Nanobody variants against a Verrucomicrobiota protein

The target was the Verruc_Plancto-restricted protein from Verrucomicrobiota, possibly a single domain of it.

Target sequence: MQKIGFAEALESIVASDTRYQREAYIFLRDALDYTTKQQKKAKGTTVRHVSGPELLDGVRHYALKEFGPMVLTVFDNWGIRSTEDIGHMVFNLINAGIFGKTDEDSIEDFKNIYDFREAFVKPFAPEKKVEAPKHLPAPKTV

Starting nanobody: EVQLVESGGGVVQPGGSLRLSCAASGFPVNSRNMYWYRQAAGIERELIASILRSGTTLYVDSVKGRFTISRDNSENTMYLQMNSLRAEDTGLYYCTALPEDVEELLDDGGLYWGQGTLVTVSS

A model of the two together, with the target as the first chain:
Amino acid sequence: MQKIGFAEALESIVASDTRYQREAYIFLRDALDYTTKQQKKAKGTTVRHVSGPELLDGVRHYALKEFGPMVLTVFDNWGIRSTEDIGHMVFNLINAGIFGKTDEDSIEDFKNIYDFREAFVKPFAPEKKVEAPKHLPAPKTV
Amino acid sequence: EVQLVESGGGVVQPGGSLRLSCAASGFPVNSRNMYWYRQAAGIERELIASILRSGTTLYVDSVKGRFTISRDNSENTMYLQMNSLRAEDTGLYYCTALPEDVEELLDDGGLYWGQGTLVTVSS
Repeated sequence: MQKIGFAEALESIVASDTRYQREAYIFLRDALDYTTKQQKKAKGTTVRHVSGPELLDGVRHYALKEFGPMVLTVFDNWGIRSTEDIGHMVFNLINAGIFGKTDEDSIEDFKNIYDFREAFVKPFAPEKKVEAPKHLPAPKTV
Repeated sequence: EVQLVESGGGVVQPGGSLRLSCAASGFPVNSRNMYWYRQAAGIERELIASILRSGTTLYVDSVKGRFTISRDNSENTMYLQMNSLRAEDTGLYYCTALPEDVEELLDDGGLYWGQGTLVTVSS
């Protein structure tokens, strides 16, 4: 299999599909790697195929790790507004030969899997604490 | 034992400038993503600026070009330089830091928070 560089594949992808930024695809590749590593740790064994929902869960965790409360701002700048957008990017990478595919892979696996506000805003929502002064010395010892 | 202490808030006229400081303890300021939030009266706290572990800075549109987030590793302090201040910038400004473990974020509820420092922009 001839190996066209990832950067060259991205050039072709973004030229043909202008919805998503180059940086978003780099992020998605790294999110898949993160997901694979987390599954290996949880199972204690070799990586198996990552399903659409499994990848989407990995994307959520990885995005929170990398960007914290800025995920929605970053994703919006990249053109990613729903889990389906991630699905479109996945299939662009599959069609370019960068990601592997199974016969079970479908864009339907990415539609409406989670709501972005629930996934990326709610973990930082104020109901966890307000500014009641008791939170204030920050959990420090005396 | 993470602690964040903001300072530098005060009263300033529109068009003026302030520099907020966030002194961190319990971790090096360059070892975690850190953020500034602000809260105006009657409104939820909003994220306004980020400095990632890598040094990359991100801003919301309402402050872009006017505010600059930075940090000084030798003082273990994060800063927010606020220029061209407007009345709508009035609020309580919080320094925050991301937990190292995403599971801590999701299970234990959120960021580490400072106490806040008040900024009032008034004529």

All structures and outcomes below are model predictions, and experiments might show otherwise.

(1) The edit L106Y replaced a CDR3 leucine that rested against target H61 and P123. The candidate was a poorer predicted binder than the starting design, which remained the baseline. No reliable pose emerged, so the new contacts were unknown, but tyrosine may have been too bulky for the space that leucine filled.

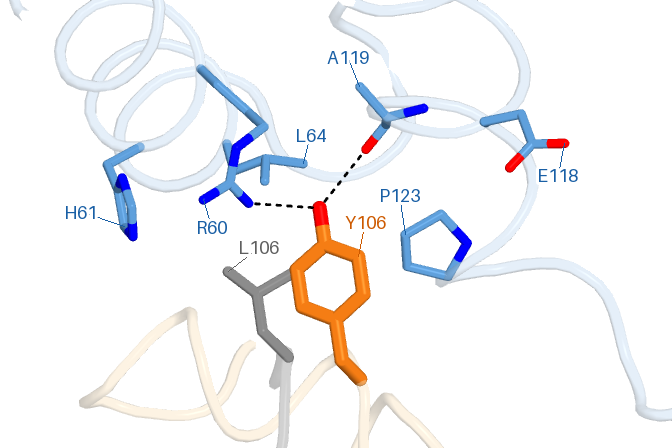
Binder edit L106Y near target H61, L64 and P123, with the old side chain in gray, the new one in orange and target residues in blue. Each close-up shows one of several predicted models, with close polar atoms joined by dashes; the text counts only contacts that most of the models share.

(2) R53S in CDR2 was combined with L98P and L105I in CDR3. Binder R53 had lain near the like charge of target K65, L98 had grazed target L64, K65, G68 and F124, and L105 had packed against target L64 and F124. By the model, this candidate was less likely to bind, and it was dropped. It could not be placed with confidence. Proline may have distorted CDR3, although no single edit could be blamed.

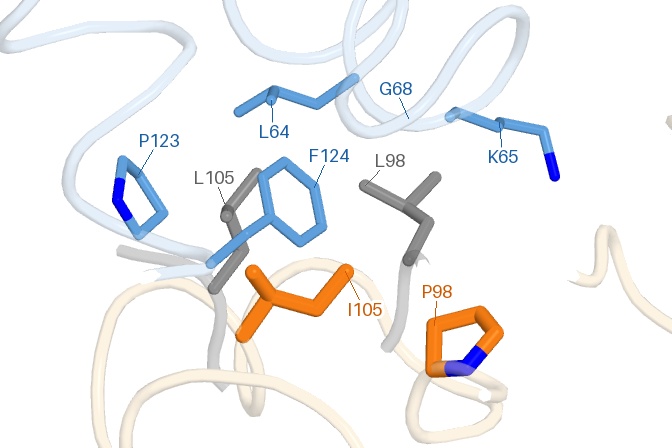
Binder edits L105I and L98P beside target L64, K65, G68 and F124.

(3) L52F enlarged a CDR2 side chain that touched target F67. This gave a better predicted binder and a new baseline. F52 reached target M70 as well as F67, suggesting that an aromatic ring covered this hydrophobic patch more fully. As the pose shifted, binder R53 formed a salt bridge with target E66, and framework Y37 left target P69.

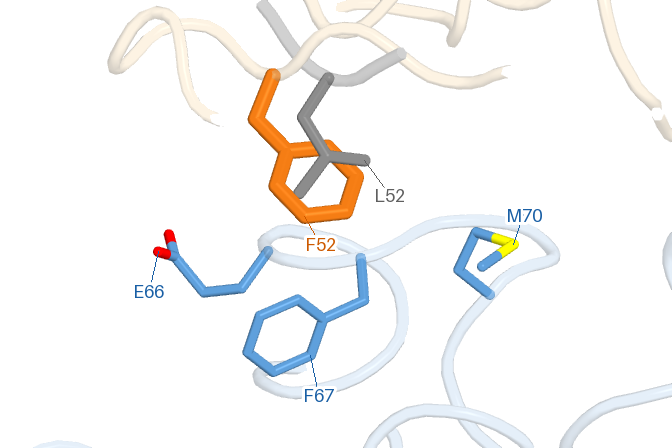
Binder edit L52F with target E66, F67 and M70.

(4) L105I and D107E were made together in CDR3, where L105 contacted target L64 and F124 and D107 had no stable partner. The model rated the candidate more likely to bind, and both edits were carried forward. I105 kept the same partners, E107 stayed free, and binder L98 lost its packing against target K65 in a shifted pose. These contacts did not explain the gain.

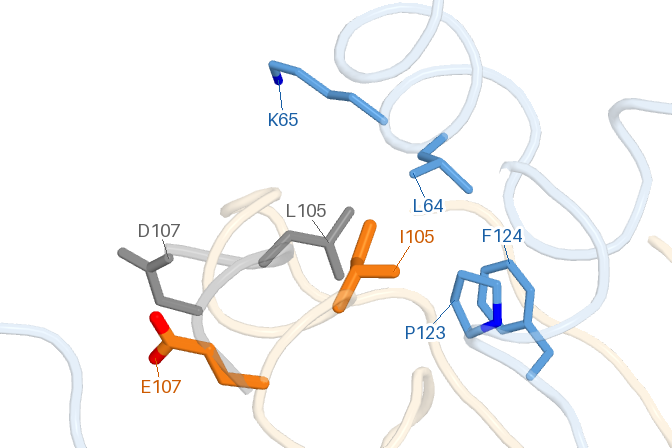
Binder edits L105I and D107E, shown with target L64, K65, P123 and F124.

(5) This candidate carried R32Y and Y35L in CDR1, plus I105V. Binder R32 had made no lasting contact, Y35 had hydrogen-bonded to the backbone of target F67 and leaned on P69, and I105 had touched target L64 and F124. It was a far poorer predicted binder, and the baseline stood. Y32 engaged target L136, P137 and P139, but L35 only brushed target P69 and M70, V105 disengaged, and binder V102 left target H61. The smaller side chains at 35 and 105 probably gave up packing that contacts near the target's C-terminus could not replace.

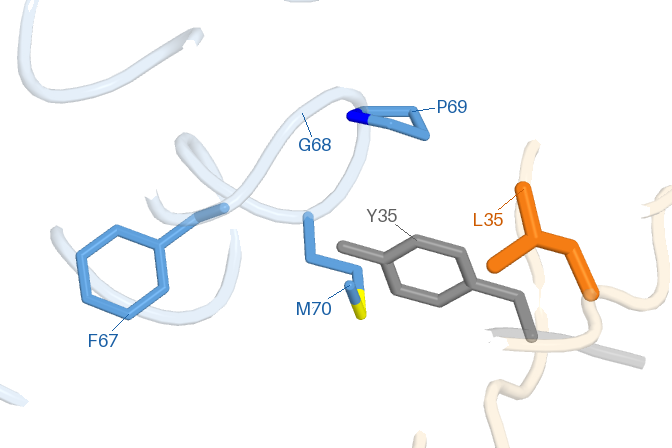
Binder edit Y35L against target F67, G68, P69 and M70.

(6) N33Y, E104W and L111W added aromatic side chains to CDR1 and CDR3. In the baseline, N33 hydrogen-bonded to the backbone of target E66, E104 had no regular partner, and L111 lay against target P69 and F124. Binding was much less likely, by the model, and the candidate was set aside. There was no trustworthy pose to inspect. Crowding at 33 or 111, both already against the target, was a plausible cause.

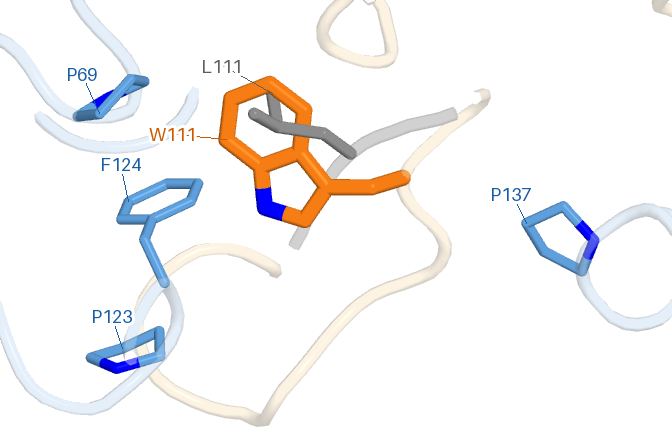
Binder edit L111W, laid onto the baseline pose, with target P69, P123, F124 and P137.

(7) E104D and D108N altered two CDR3 residues that made no sustained contact with the target. The candidate was about as likely to bind, by the model, so the baseline was retained. The pose moved, but neither new residue engaged the target, which probably explained the tolerance of these conservative edits.

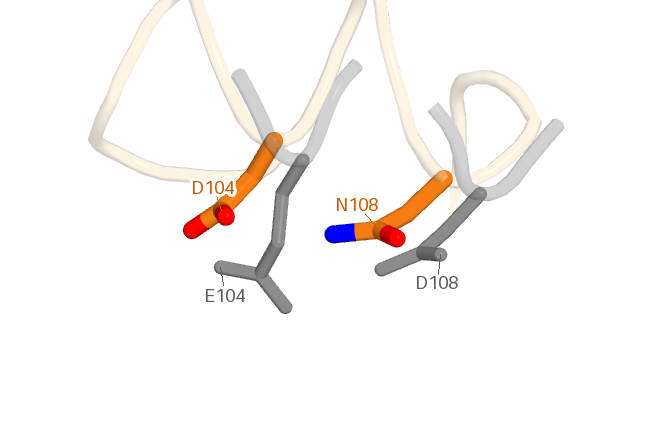
Binder edits D108N and E104D, with the old binder laid onto the new pose and no target residue near enough to draw.

(8) R53S, L98M and E104R came next. Binder R53 had paired with target E66 while lying near K65, L98 had packed against target G68 and F124, and E104 had been free. The result was a poorer predicted binder and was not kept. S53 and R104 found no steady partner, and M98 retained only target G68. Binder W113 gained target A138, while V102 lost target H61. Reduced CDR3 packing may have mattered, but its effect could not be separated from those of the charge changes.

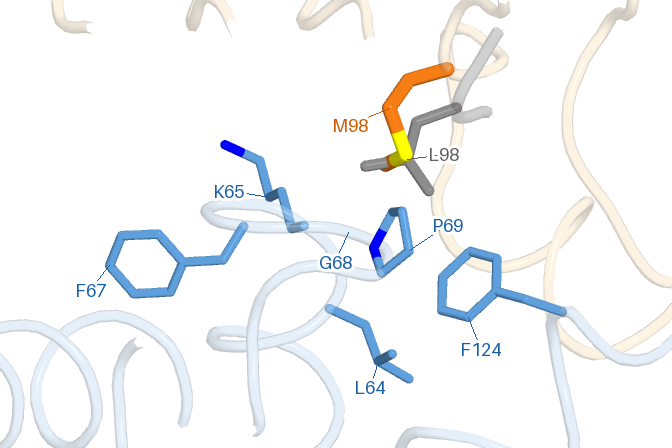
Binder edit L98M among target L64, K65, G68 and F124.

(9) N33P and Y35F in CDR1 were joined by E104W. Binder N33 and Y35 had hydrogen-bonded to the target backbone at E66 and F67, respectively, with Y35 also touching target P69, whereas E104 had no partner. The model judged this candidate more likely to bind, and it became the baseline. P33 rested on target E66, F35 covered target P69 and M70, and W104 made no stable contact. In the adjusted pose, binder F52 extended to target V74 and L106 left target P123. Nonpolar packing appeared to outweigh the lost hydrogen bonds, although no edit was tested alone.

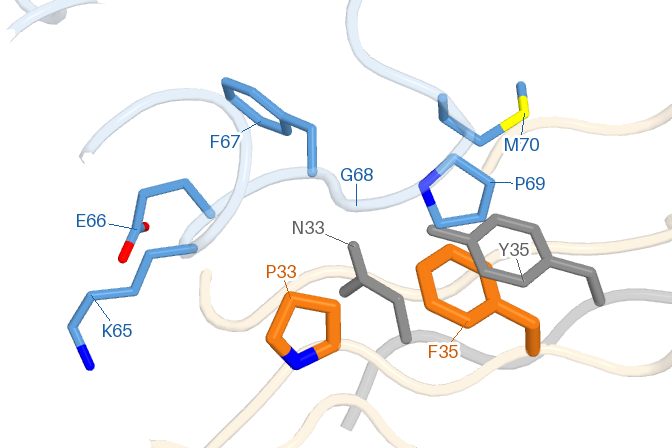
Binder edits Y35F and N33P along target E66, F67, P69 and M70.

(10) P33G was combined with the CDR3 edits D108P and G110D. Binder P33 had sat against target E66, D108 had been unengaged, and G110 had skimmed target F124. A poorer predicted binder resulted, leaving the baseline in place. G33 and D110 held no steady contact, and P108 only grazed target P123. Lost packing at 33 or altered backbone preferences in either loop could have accounted for the decline.

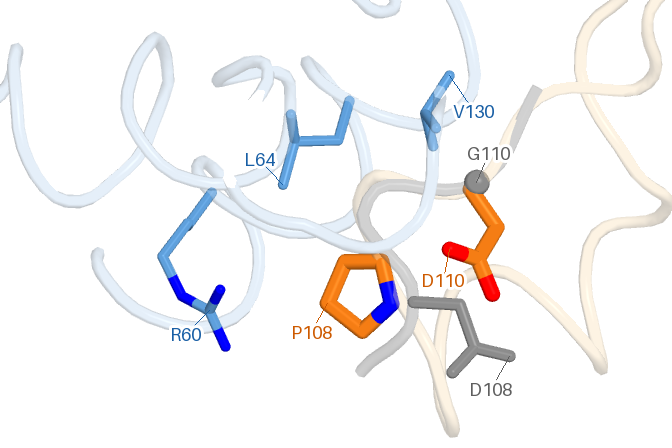
Binder edits D108P and G110D, with the old binder laid onto the new pose and target R60, L64 and V130 drawn.

(11) F52R and E103T replaced the ring that spanned target F67, M70 and V74 and a CDR3 glutamate that lightly touched target H61. By the model, the candidate was far less likely to bind, and it was discarded. R52 kept only target F67, and T103 had no lasting contact. Among other rearrangements, binder P33 lost target E66, and F35 traded target M70 for F67. Placing a charge on the hydrophobic patch was the likelier cause.

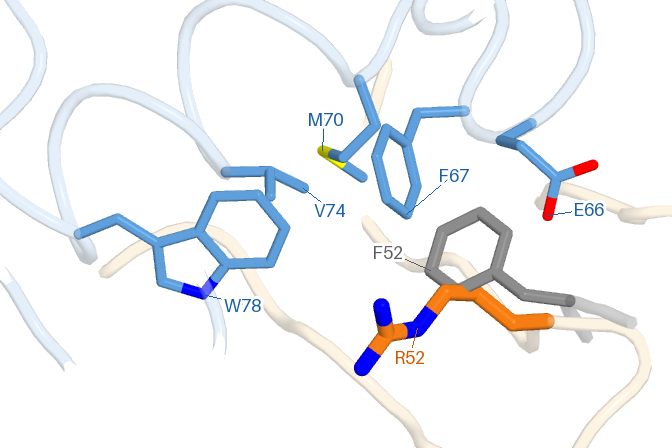
Binder edit F52R facing target F67, M70, V74 and W78.

(12) E100M changed a CDR3 residue in marginal contact with target K65. It proved a comparable predicted binder and was not adopted. The backbone of M100 hydrogen-bonded to target K65, binder W104 and W113 reached target P139 and P133, respectively, and binder L106 left target H61. These gains and losses may have been minor or may have cancelled.

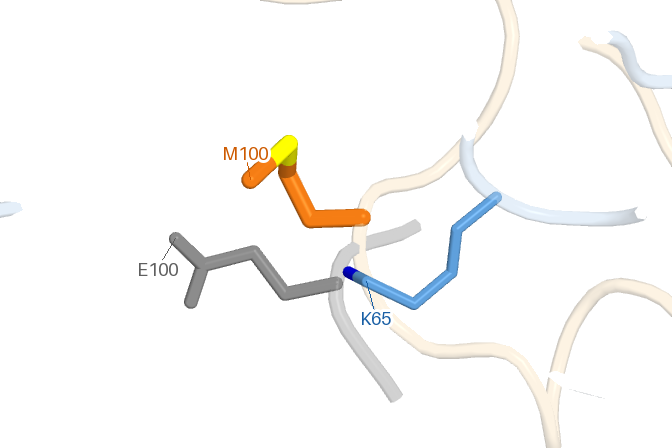
Binder edit E100M next to target K65.

(13) F52V, on its own, put a small branched side chain in place of the ring lying across target F67, M70 and V74. The candidate was a much poorer predicted binder, so the baseline kept F52. V52 reached only target F67, which binder F35 now also touched, and binder R53 moved near the like charge of target K65. Hydrophobicity alone seemed insufficient at 52 without the size to span the patch.

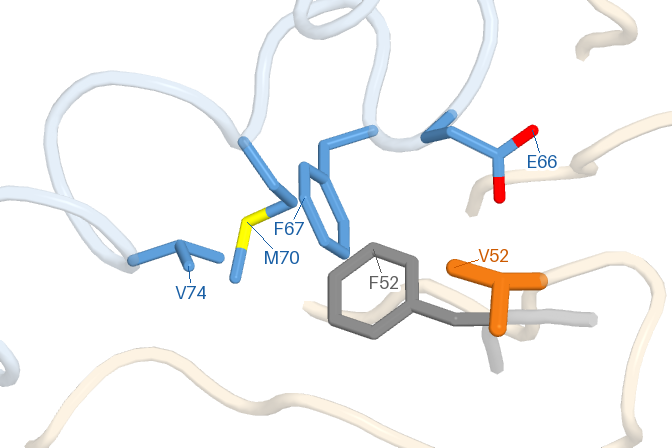
Binder edit F52V with target E66, F67, M70 and V74.

(14) E103R and G109I were introduced in CDR3, where E103 had brushed target H61 and G109 had just reached target P123 and F124. The model found the candidate less likely to bind, and neither edit was kept. R103 had no stable partner, but I109 packed against target L64, P123 and F124 and made a backbone-to-backbone hydrogen bond with P123. Binder L98 and L106 also gained contacts, whereas V102 lost target H61 and I105 lost target F124. The isoleucine may have displaced existing packing instead of adding to it.

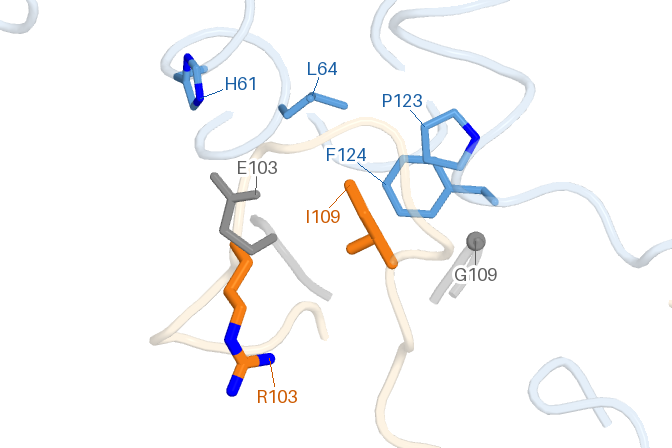
Binder edits G109I and E103R near target H61, L64, P123 and F124.

(15) R53E, L98N and E100L were applied together. Binder R53 had formed a salt bridge with target E66, L98 had contacted target G68 and F124, and E100 had grazed target K65. Binding was about equally likely, by the model, and the baseline was unchanged. E53 sat near the like charge of target E66, N98 hydrogen-bonded to the backbone of target L64 and K65, and L100 was free. Binder V102 and L111 gained target L64 and P69, respectively. Either the new contacts offset the charge reversal, or the salt bridge had contributed little.

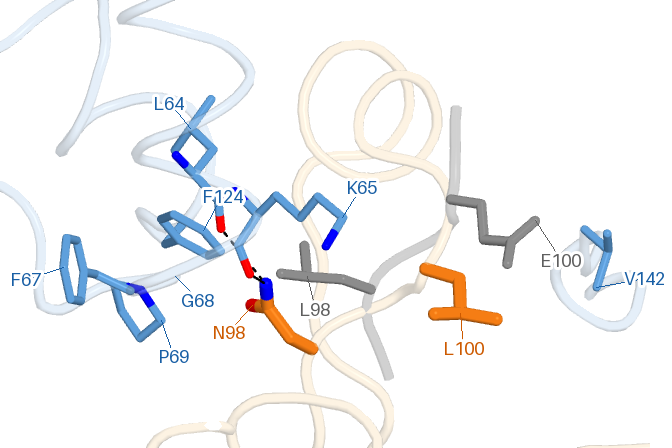
Binder edits L98N and E100L, shown with target L64, K65, G68 and F124.

Candidate 9 was the best overall. It carried N33P, Y35F, L52F, E104W, L105I and D107E, had a confidently modelled interface, and was a far better predicted binder than the starting design.

Final nanobody: EVQLVESGGGVVQPGGSLRLSCAASGFPVNSRPMFWYRQAAGIERELIASIFRSGTTLYVDSVKGRFTISRDNSENTMYLQMNSLRAEDTGLYYCTALPEDVEWILEDGGLYWGQGTLVTVSS

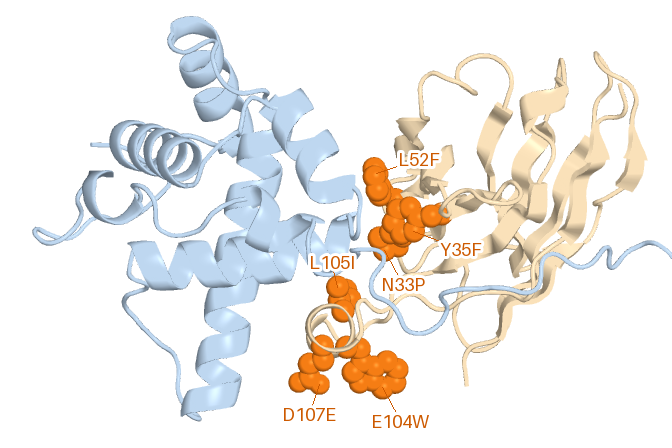
The final complex, with the target in pale blue, the binder in pale orange and side chains that differ from the start as orange spheres.

The predictions favored mainly nonpolar coverage of target F67, P69, M70 and V74. The clearest preference was for phenylalanine at binder position 52, where leucine did less well and valine far less well. Binder F35 and P33, favored as part of a combined edit, covered target P69, M70 and E66, supported by framework L47 and CDR2 L58. In CDR3, the aliphatic residues L98, V102, I105 and L106 covered target H61, L64, G68 and F124. Binder R53 paired with target E66, although it and L98 were replaceable in one combination.

The predictions argued against a small or charged residue at binder position 52 and against tyrosine at 106. With less certainty, because the edits came in groups, they also disfavored glycine or tyrosine at 33, leucine at 35, valine at 105 and added bulk at 109 or 111. Preserving the existing hydrophobic packing generally served better than gaining contacts with the target's C-terminal stretch.